Substitutions in a minibinder directed at a PepSY-like protein

The target was the beta-lactamase-inhibitor-like PepSY-like domain-containing protein from Selenomonadaceae.

Target sequence: MKREMILMKKWIPSLAVGAALTMSTTICAAAVPSSALVAGGIEYGASADYVQQVYGTPTEVETKHHSLWNGEVTEYEYGDSFELKFVDGYVRHIEISRHNGIKTAAGIEVGSTLDAVKVAYGEPDKIRGDKYIYYCDEDKSIGLVFEIENNKVDEIEMGYLD

Starting minibinder sequence: QPLSLEERVKNRLGVLANQFGMPESEFEAMKREVLASVKDADDEEEFRQKYAEPAREYFERYEERRRERQ

A model of the two together, with the target as the first chain:
């Protein structure tokens, strides 16, 4: 029974995000679409079950109870370099902190040049220190962040912004 | 675009390589060797079963080499 691959194909929306983002590098006046919040085949809003289906048992799991404002946040960590945070069982934050081959939908990974980031996503909405920030919403609470060191991506974060 | 099964496995291998402290210069050779043994898998279940043992063996050999160098 090969239902997992068929289900994954049906479950994951077919994203032309990479092609669309590269084709629209000259038109990046609007906020980054939420469909761009994908890393290593895991999208913002993916279920924890799906994440484990794709990546297996996390190296480390931590759940922190927040007071009535945020609820419980569960963190899956894969090999010290790929971290996912869940609220109510759904991905709300993705972090890639080392070169491991995991890429955004536009093909950006740790080690990509800042130039490649700008080709893929346009000019950032905001630069704060070494962080190049692309917002998905008007409240500036969700987005895509590239931390740049020596003109290269050192870390990628997406989803809920801190 | 959904990632192919091969791409997902490569990502898992990269995460494991980070965990084992493998230099980035070795990543492509490691992925090539592990995936060569599953080149002819006929379906996804066979692919998953076939790559697990070569991957385990590769990282076990890597750990042994690393300990001998240190």
């Amino acid at each position: 029974m090969k239902r997992e691959m068929i289900l994954m194909k049906k479950w994951i929306p077919s994203l032309a995000v990479g092609a669309a983002l590269t084709m629209s590098t000259t038109i990046c006046a609007a906020a980054v679409p939420s469909s761009a919040l994908v890393a290593g085949g895991i999208e913002y809003g993916a279920s924890a079950d799906y994440v484990q289906q794709v990546y297996g048992t996390p190296t480390e799991v931590e759940t922190k109870h927040h007071s009535l404002w945020n609820g419980e946040v569960t963190e899956y960590e894969y090999g010290d370099s790929f971290e996912l945070k869940f609220v109510d069982g759904y991905v709300r934050h993705i972090e890639i902190s080392r070169h491991n081959g995991i890429k955004t939908a536009a093909g950006i990974e740790v080690g990509s040049t800042l130039d490649a980031v700008k080709v893929a996503y346009g000019e950032p909405d905001k630069i704060r220190g070494d962080k190049y920030i692309y917002y998905c919403d008007e409240d500036k609470s969700i987005g895509l962040v590239f931390e740049i060191e020596n003109n290269k991506v050192d870390e990628i974060e997406m989803g809920y912004l801190d | 675009q959904p990632l192919s099964l091969e791409e997902r496995v490569k990502n898992r291998l990269g995460v494991l390589a980070n965990q084992f402290g493998m230099p980035e210069s070795e990543f492509e050779a490691m992925k090539r060797e592990v995936l060569a043994s599953v080149k002819d898998a006929d379906d996804e279940e066979e692919f998953r079963q076939k790559y697990a043992e070569p991957a385990r063996e590769y990282f076990e050999r890597y750990e042994e080499r690393r300990r001998e160098r240190q």

All structures and scored effects described here were computational predictions, and none was confirmed by experiment.

The first variant changed V to Q at position 15, in helix 1 of the binder, and predicted binding was much weaker than for the starting design. V15 had rested against target Y78 and N100, whereas the variant could not be placed reliably on the target. A longer, polar side chain probably suited the aromatic surface of Y78 less well than compact valine did. The starting design remained the current lead.

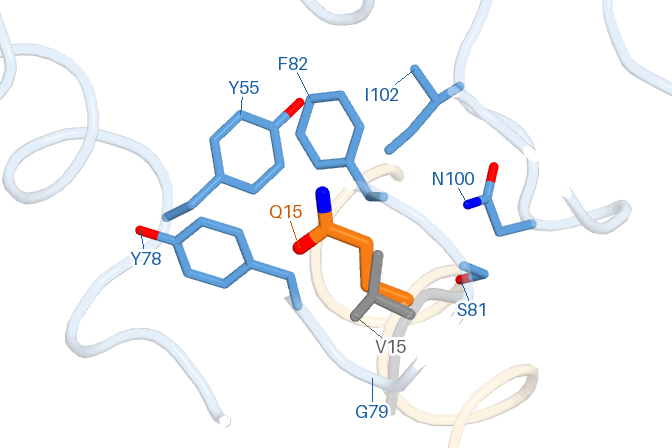
V to Q at position 15 is shown near target Y78 and N100, with the old side chain in gray, the new one in orange and target residues in blue. These views use one predicted model apiece and draw its polar contacts as dashes; the text follows the consensus of the predictions, so the two can differ.

The next variant combined P to D at position 2, in the N-terminal loop, with K to D at position 31, in helix 2. It gave a large predicted loss. Binder P2 had made no lasting contact, K31 had only grazed target N100 and G101, and no dependable complex emerged with the aspartates. Charge reversal beside that target loop may have been unfavorable, but the two effects could not be separated.

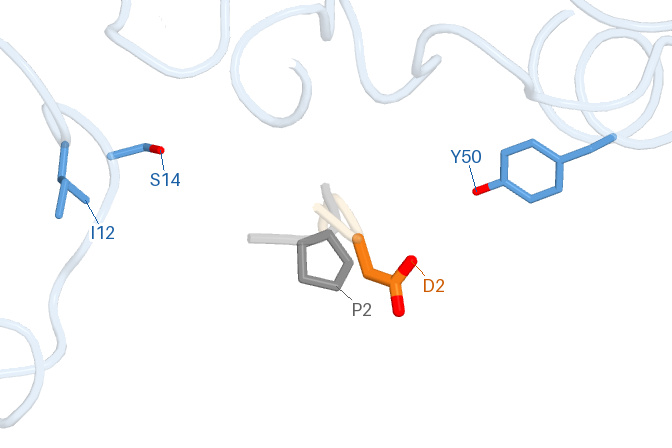
P to D at position 2 is shown with target I12, S14 and Y50.

A variant carrying L to S at position 3 and V to T at position 15 was far inferior by the score. Binder L3, in the N-terminal loop, had lain against target G40 and G41, and V15 against target Y78 and N100. With hydroxyl groups at both sites, the binding mode became uncertain. Threonine has nearly the shape of valine, so this result and the glutamine result were consistent with a need for nonpolar character at position 15, although the serine could also have been responsible.

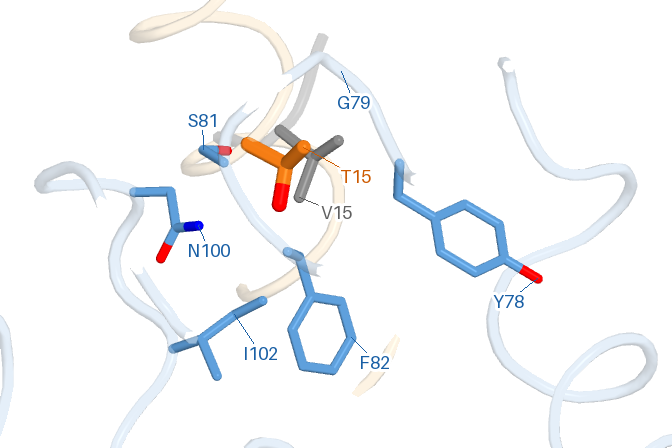
V to T at position 15 is shown among target Y78, F82, N100 and I102.

Changing only K to S at position 31 produced a large predicted loss. The helix 2 lysine had merely brushed target N100 and G101, yet the serine variant had no reliable placement. So light a contact did not explain the size of the effect, though both variants lacking this lysine had fared poorly.

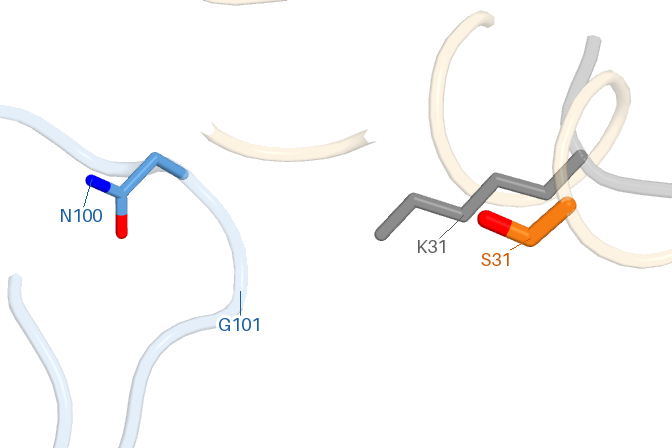
K to S at position 31 is shown beside target N100 and G101.

With E to Q at position 24, in helix 2, and E to Q at position 44, in helix 3, predicted binding was much weaker. Binder E24 had leaned on target H99, while E44 had no consistent partner, and the variant yielded no credible complex. Both substitutions kept side-chain size but removed a negative charge. A carboxylate may have been preferred beside the histidine, although this pair did not isolate position 24.

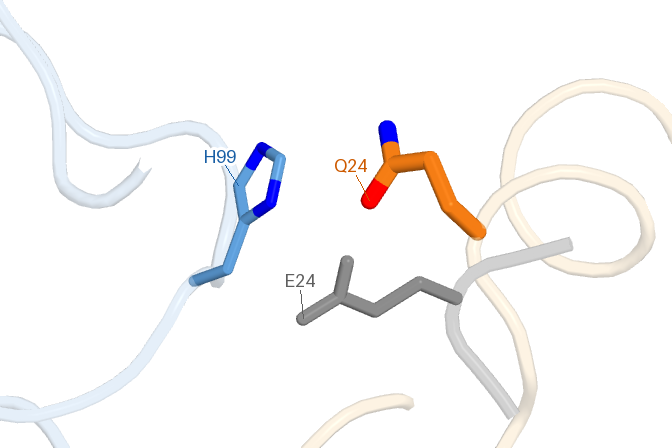
E to Q at position 24 is shown next to target H99.

The substitution of N to Q at position 18, in helix 1, was inferior by the score. Binder N18 had fitted against target S81 and R98, hydrogen bonding to S81, to the backbone of H99 and, through its own backbone, to R98. The variant's position on the target was uncertain. Glutamine retains the amide but carries it one methylene farther out, which plausibly disturbed the geometry of these bonds.

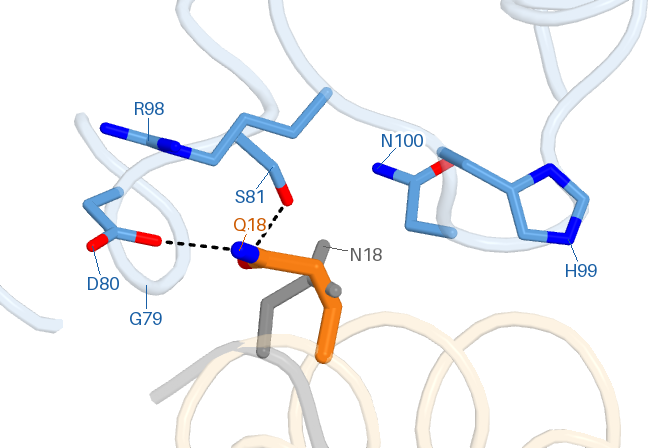
N to Q at position 18 is shown with target S81, R98, H99 and N100.

A change of E to F at position 24 brought a large predicted loss. The glutamate's contact with target H99 gave way to a complex too uncertain to interpret. Although an aromatic ring can in principle stack on histidine, this result suggested, in keeping with the earlier glutamine variant, that an acidic side chain suited the site better.

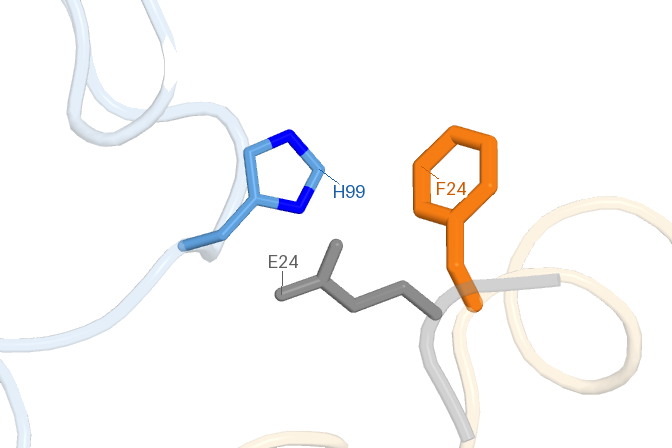
E to F at position 24 is shown alongside target H99.

Pairing L to M at position 5, in helix 1, with E to H at position 44, in helix 3, left predicted binding essentially unchanged. Neither binder position engaged the target steadily before or afterward, and the starting design stayed the current lead. This tolerance at position 44 hinted that the earlier double glutamine variant had suffered mainly at position 24.

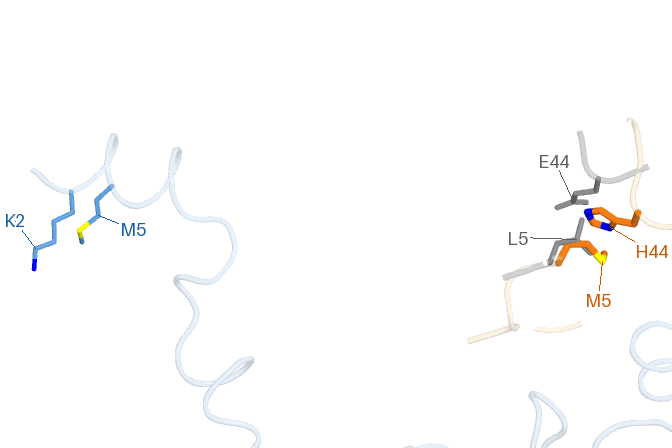
E to H at position 44 and L to M at position 5 are shown with target K2 and M5.

The variant with R to F at position 48, in helix 3, gave a large predicted gain. Neither side chain held a persistent contact with the target, but hydrogen bonds appeared elsewhere: from binder R8 to the backbone of target Q53, from binder N18 to target N100, and from binder K31 to the backbone of N100. The benefit therefore seemed indirect, perhaps because phenylalanine improved packing among the binder's helices and steadied its binding face. This variant became the current lead, and F48 was carried forward.

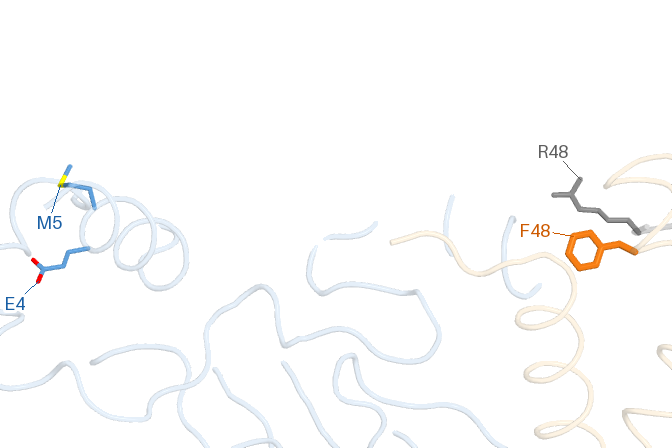
R to F at position 48 is shown with target E4 and M5.

On this background, L to I at position 3 together with G to K at position 14 proved far inferior by the score. Binder L3 had covered target G40 and G41, and G14, in helix 1, had just reached target N100. No trustworthy arrangement was found for the variant. Lysine may have crowded a close approach that glycine allowed, or the branching of isoleucine may have fitted the target glycines poorly.

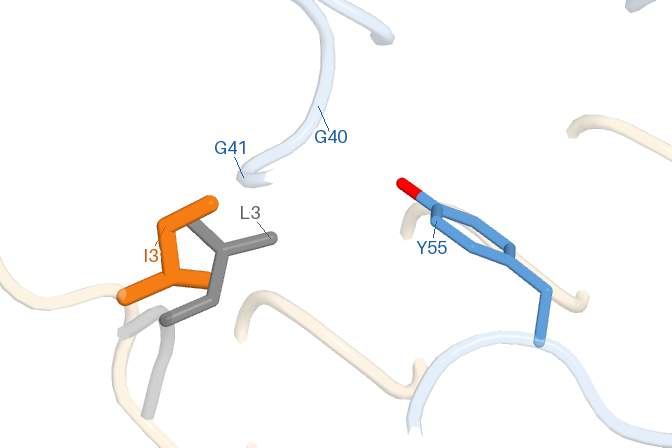
L to I at position 3 is shown near target G40, G41 and Y55.

Predicted binding was much weaker after Q to H at position 19, in helix 1. The glutamine had sat against target G79, whereas histidine only skimmed G79 and D80. The neighboring binder N18 also lost its hydrogen bond and packing with target S81, along with its backbone bond to target R98. The rigid ring apparently could not settle as glutamine had, and the disturbance seemed to spread to the adjacent polar network.

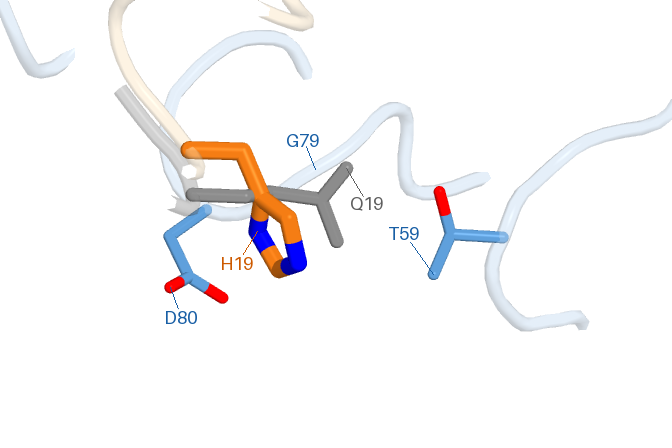
Q to H at position 19 is shown with target T59, G79 and D80.

Another variant joined G to S at position 21, in the loop after helix 1, with F to Q at position 27, in helix 2. The result was a large predicted loss. Position 21 had no regular target partner in either form, while the packing of binder F27 against target H99 dwindled to a glancing contact with H99 and N100. Binder R12 gained a hydrogen bond to the backbone of target Q53, but binder N18 lost its bonds to target S81, R98 and N100. Either removing the ring or restricting the loop could have unsettled that region.

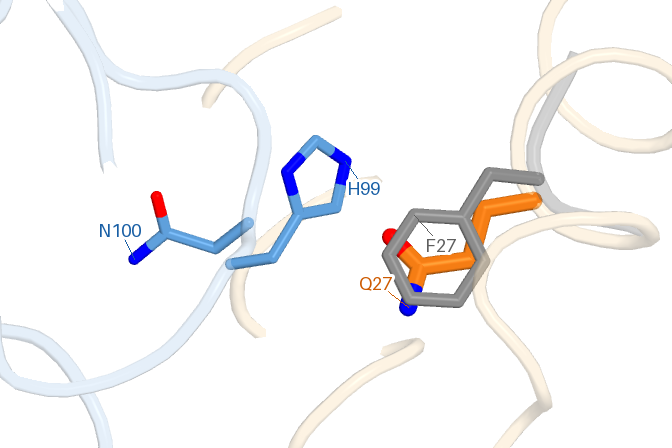
F to Q at position 27 is shown beside target H99 and N100.

Two helix 1 substitutions, R to I at position 8 and R to I at position 12, made a variant that was superior by the score. In the current lead, the arginines had hydrogen bonded to the target backbone at Q53 and V54 and lain against V54 and Y55, respectively. The binder now shifted, with its I8 meeting target V54 and Y55 and its I12 meeting target W11 and Y55. Binder V15 gained packing against target N100 and binder E24 a hydrogen bond to target H99, while binder Q19 and F27 lost their packing against target G79 and H99. Nonpolar coverage of this largely aromatic patch may have outweighed the lost bonds, though neither isoleucine could be credited alone. Both were retained with F48 in what became the current lead.

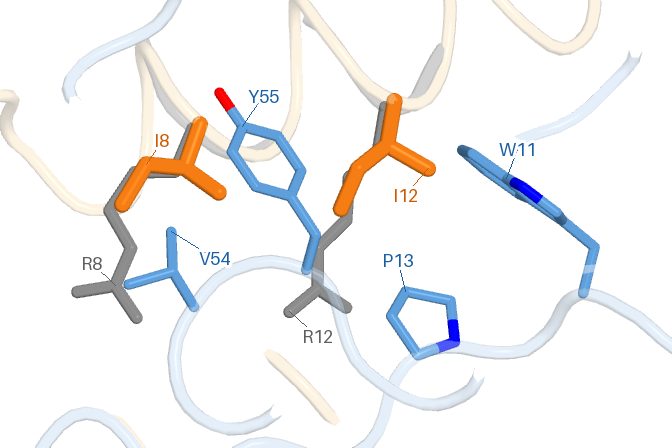
R to I at positions 8 and 12 is shown with target W11, P13, V54 and Y55.

Combining F to N at position 48 with Y to L at position 51, both in helix 3, led to much weaker predicted binding. Neither aromatic residue had been in steady contact with the target, yet the variant could not be positioned with confidence. This agreed with a structural role for binder F48, although the removal of Y51 might have contributed as much or more.

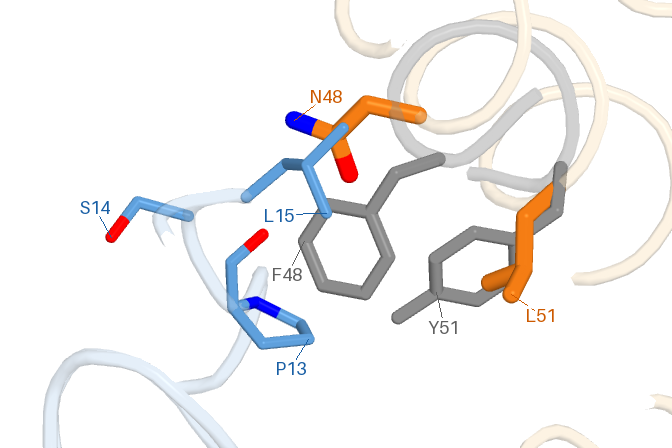
F to N at position 48 and Y to L at position 51 are shown with target P13, S14 and L15.

The substitution of A to R at position 52, in helix 3, caused a large predicted loss. Alanine had nestled against target I12, whereas arginine found no stable partner and the binder moved. Binder N18 lost its hydrogen bonds to target R98 and N100, and binder K31 its bond to the N100 backbone. A long, charged side chain probably could not occupy the close nonpolar contact made by a methyl group.

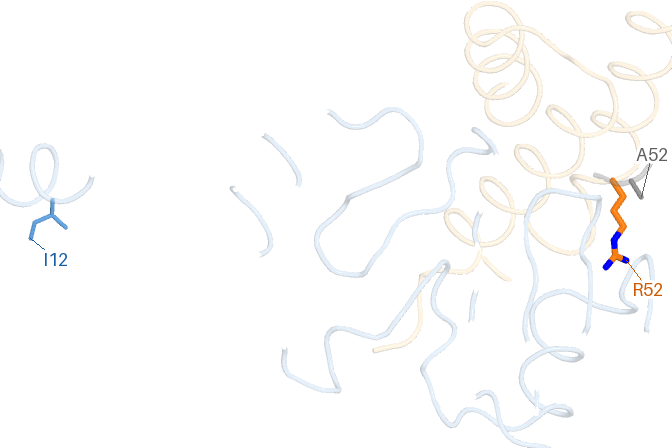
A to R at position 52 is shown next to target I12.

A variant with E to R at position 60, farther along helix 3, was far inferior by the score. The glutamate had made only marginal contact with target M5, and no well-defined complex was obtained with arginine. The contacts did not account for this result; charge reversal may instead have upset interactions within the binder's arginine-rich C-terminal region.

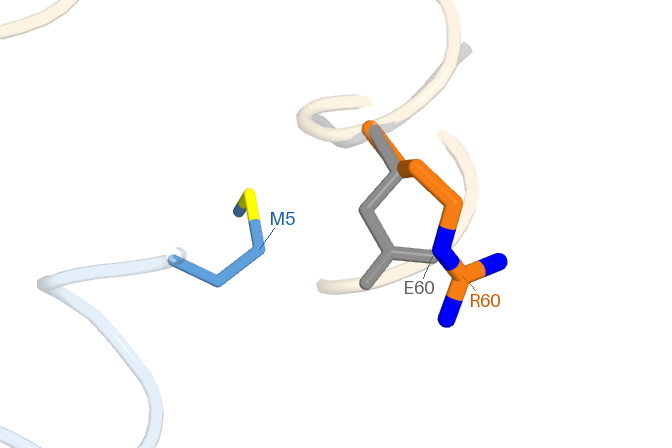
E to R at position 60 is shown near target M5.

When F to Y at position 47 accompanied A to R at position 52, both in helix 3, predicted binding was much weaker than for the current lead. Position 47 had no sustained target contact with either residue. Binder R52 formed a hydrogen bond to the backbone of target Q53 in place of alanine's contact with target I12. The binder shifted, losing the packing of its I8 on target Y55 and its V15 on target N100, as well as the bond from its N18 to target S81. Both arginine variants thus displaced the binder, suggesting a poor fit at position 52 even when a hydrogen bond was available. The tyrosine's effect remained unresolved.

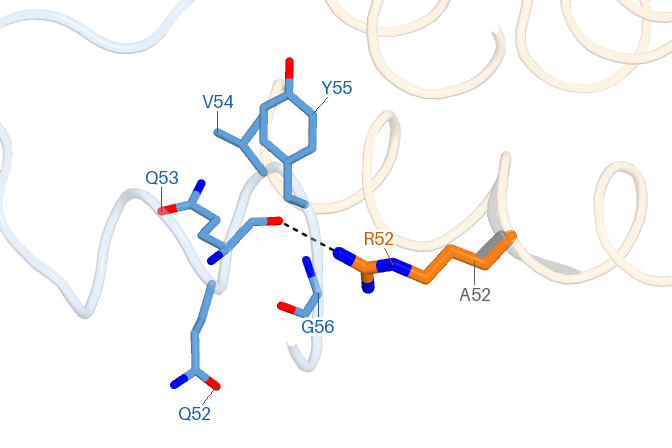
A to R at position 52 is shown with target Q53, V54 and Y55.

Substituting N to A at position 18 resulted in a large predicted loss. Alanine kept the backbone hydrogen bond to target R98 and lay against R98 and N100, but the bonds to target S81, N100 and the H99 backbone disappeared. Binder E24 and K31 also lost their bonds to target H99 and N100. New packing of binder F20 against target E4 and binder Y51 against target I12 evidently did not compensate. Taken with the glutamine variant, this implied that the site needed both the amide and the particular reach of asparagine.

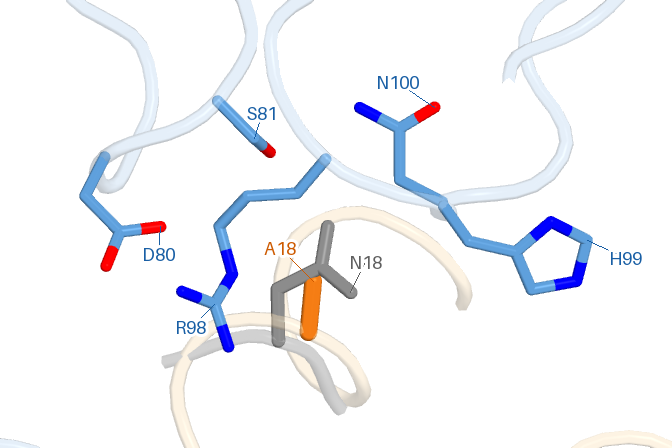
N to A at position 18 is shown among target S81, R98, H99 and N100.

The variant with F to W at position 59, in helix 3, was inferior by the score. Neither ring engaged the target consistently. Binder Q19 regained its contact with target G79 and binder R56 came to rest on target M5, but binder N18 lost its hydrogen bond to target N100. The larger ring may have altered helix packing enough to trade that bond for less useful contacts.

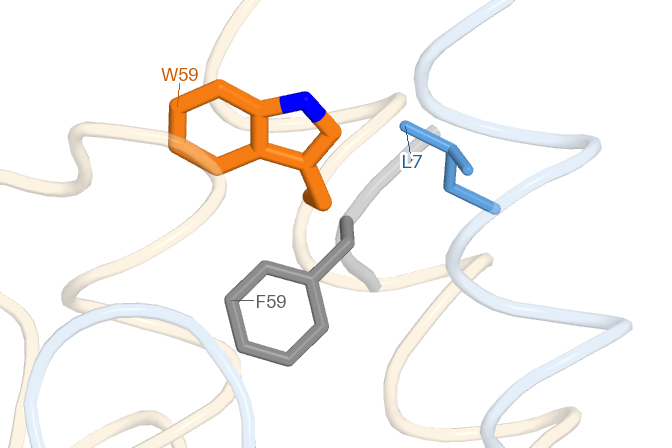
F to W at position 59 is shown with target L7.

The best design overall therefore carried R to I at position 8, R to I at position 12 and R to F at position 48. Its predicted binding was much stronger than that of the starting design, and its interface was modelled with confidence.

Final minibinder sequence: QPLSLEEIVKNILGVLANQFGMPESEFEAMKREVLASVKDADDEEEFFQKYAEPAREYFERYEERRRERQ

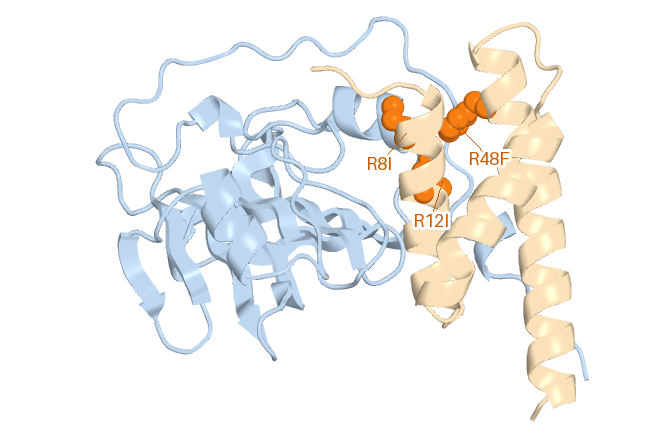
The whole final complex is shown with the target in pale blue, the binder in pale orange and the side chains that differ from the start as orange spheres.

Taken together, the predictions favored a binder whose first helix presented nonpolar side chains to target W11, V54, Y55 and Y78. Isoleucines at positions 8 and 12, a compact valine at 15 and a leucine at 16 supplied this surface. Beside them, binder N11 hydrogen bonded to target Y55 and binder L3 covered target G40 and G41. The neighboring site, formed by target S81 and R98 to N100, called for precise polar partners: asparagine at position 18, glutamate at 24 facing H99, and lysine at 31 reaching the N100 backbone. Glutamine was preferred to histidine at position 19.

In helix 3, the predictions favored a small alanine at position 52 against target I12, and phenylalanine at 48, probably for internal support. Binder F20 and R56 added contacts with target M5 and M8, although neither was varied. The changes to avoid, by the same predictions, were adding polarity at position 15, lengthening or truncating N18, replacing E24 or K31, introducing arginine at 52 or 60, and enlarging the ring at 59. Every predicted loss that still gave an interpretable complex involved broken hydrogen bonds at binder N18, which marked that network as the feature most worth preserving.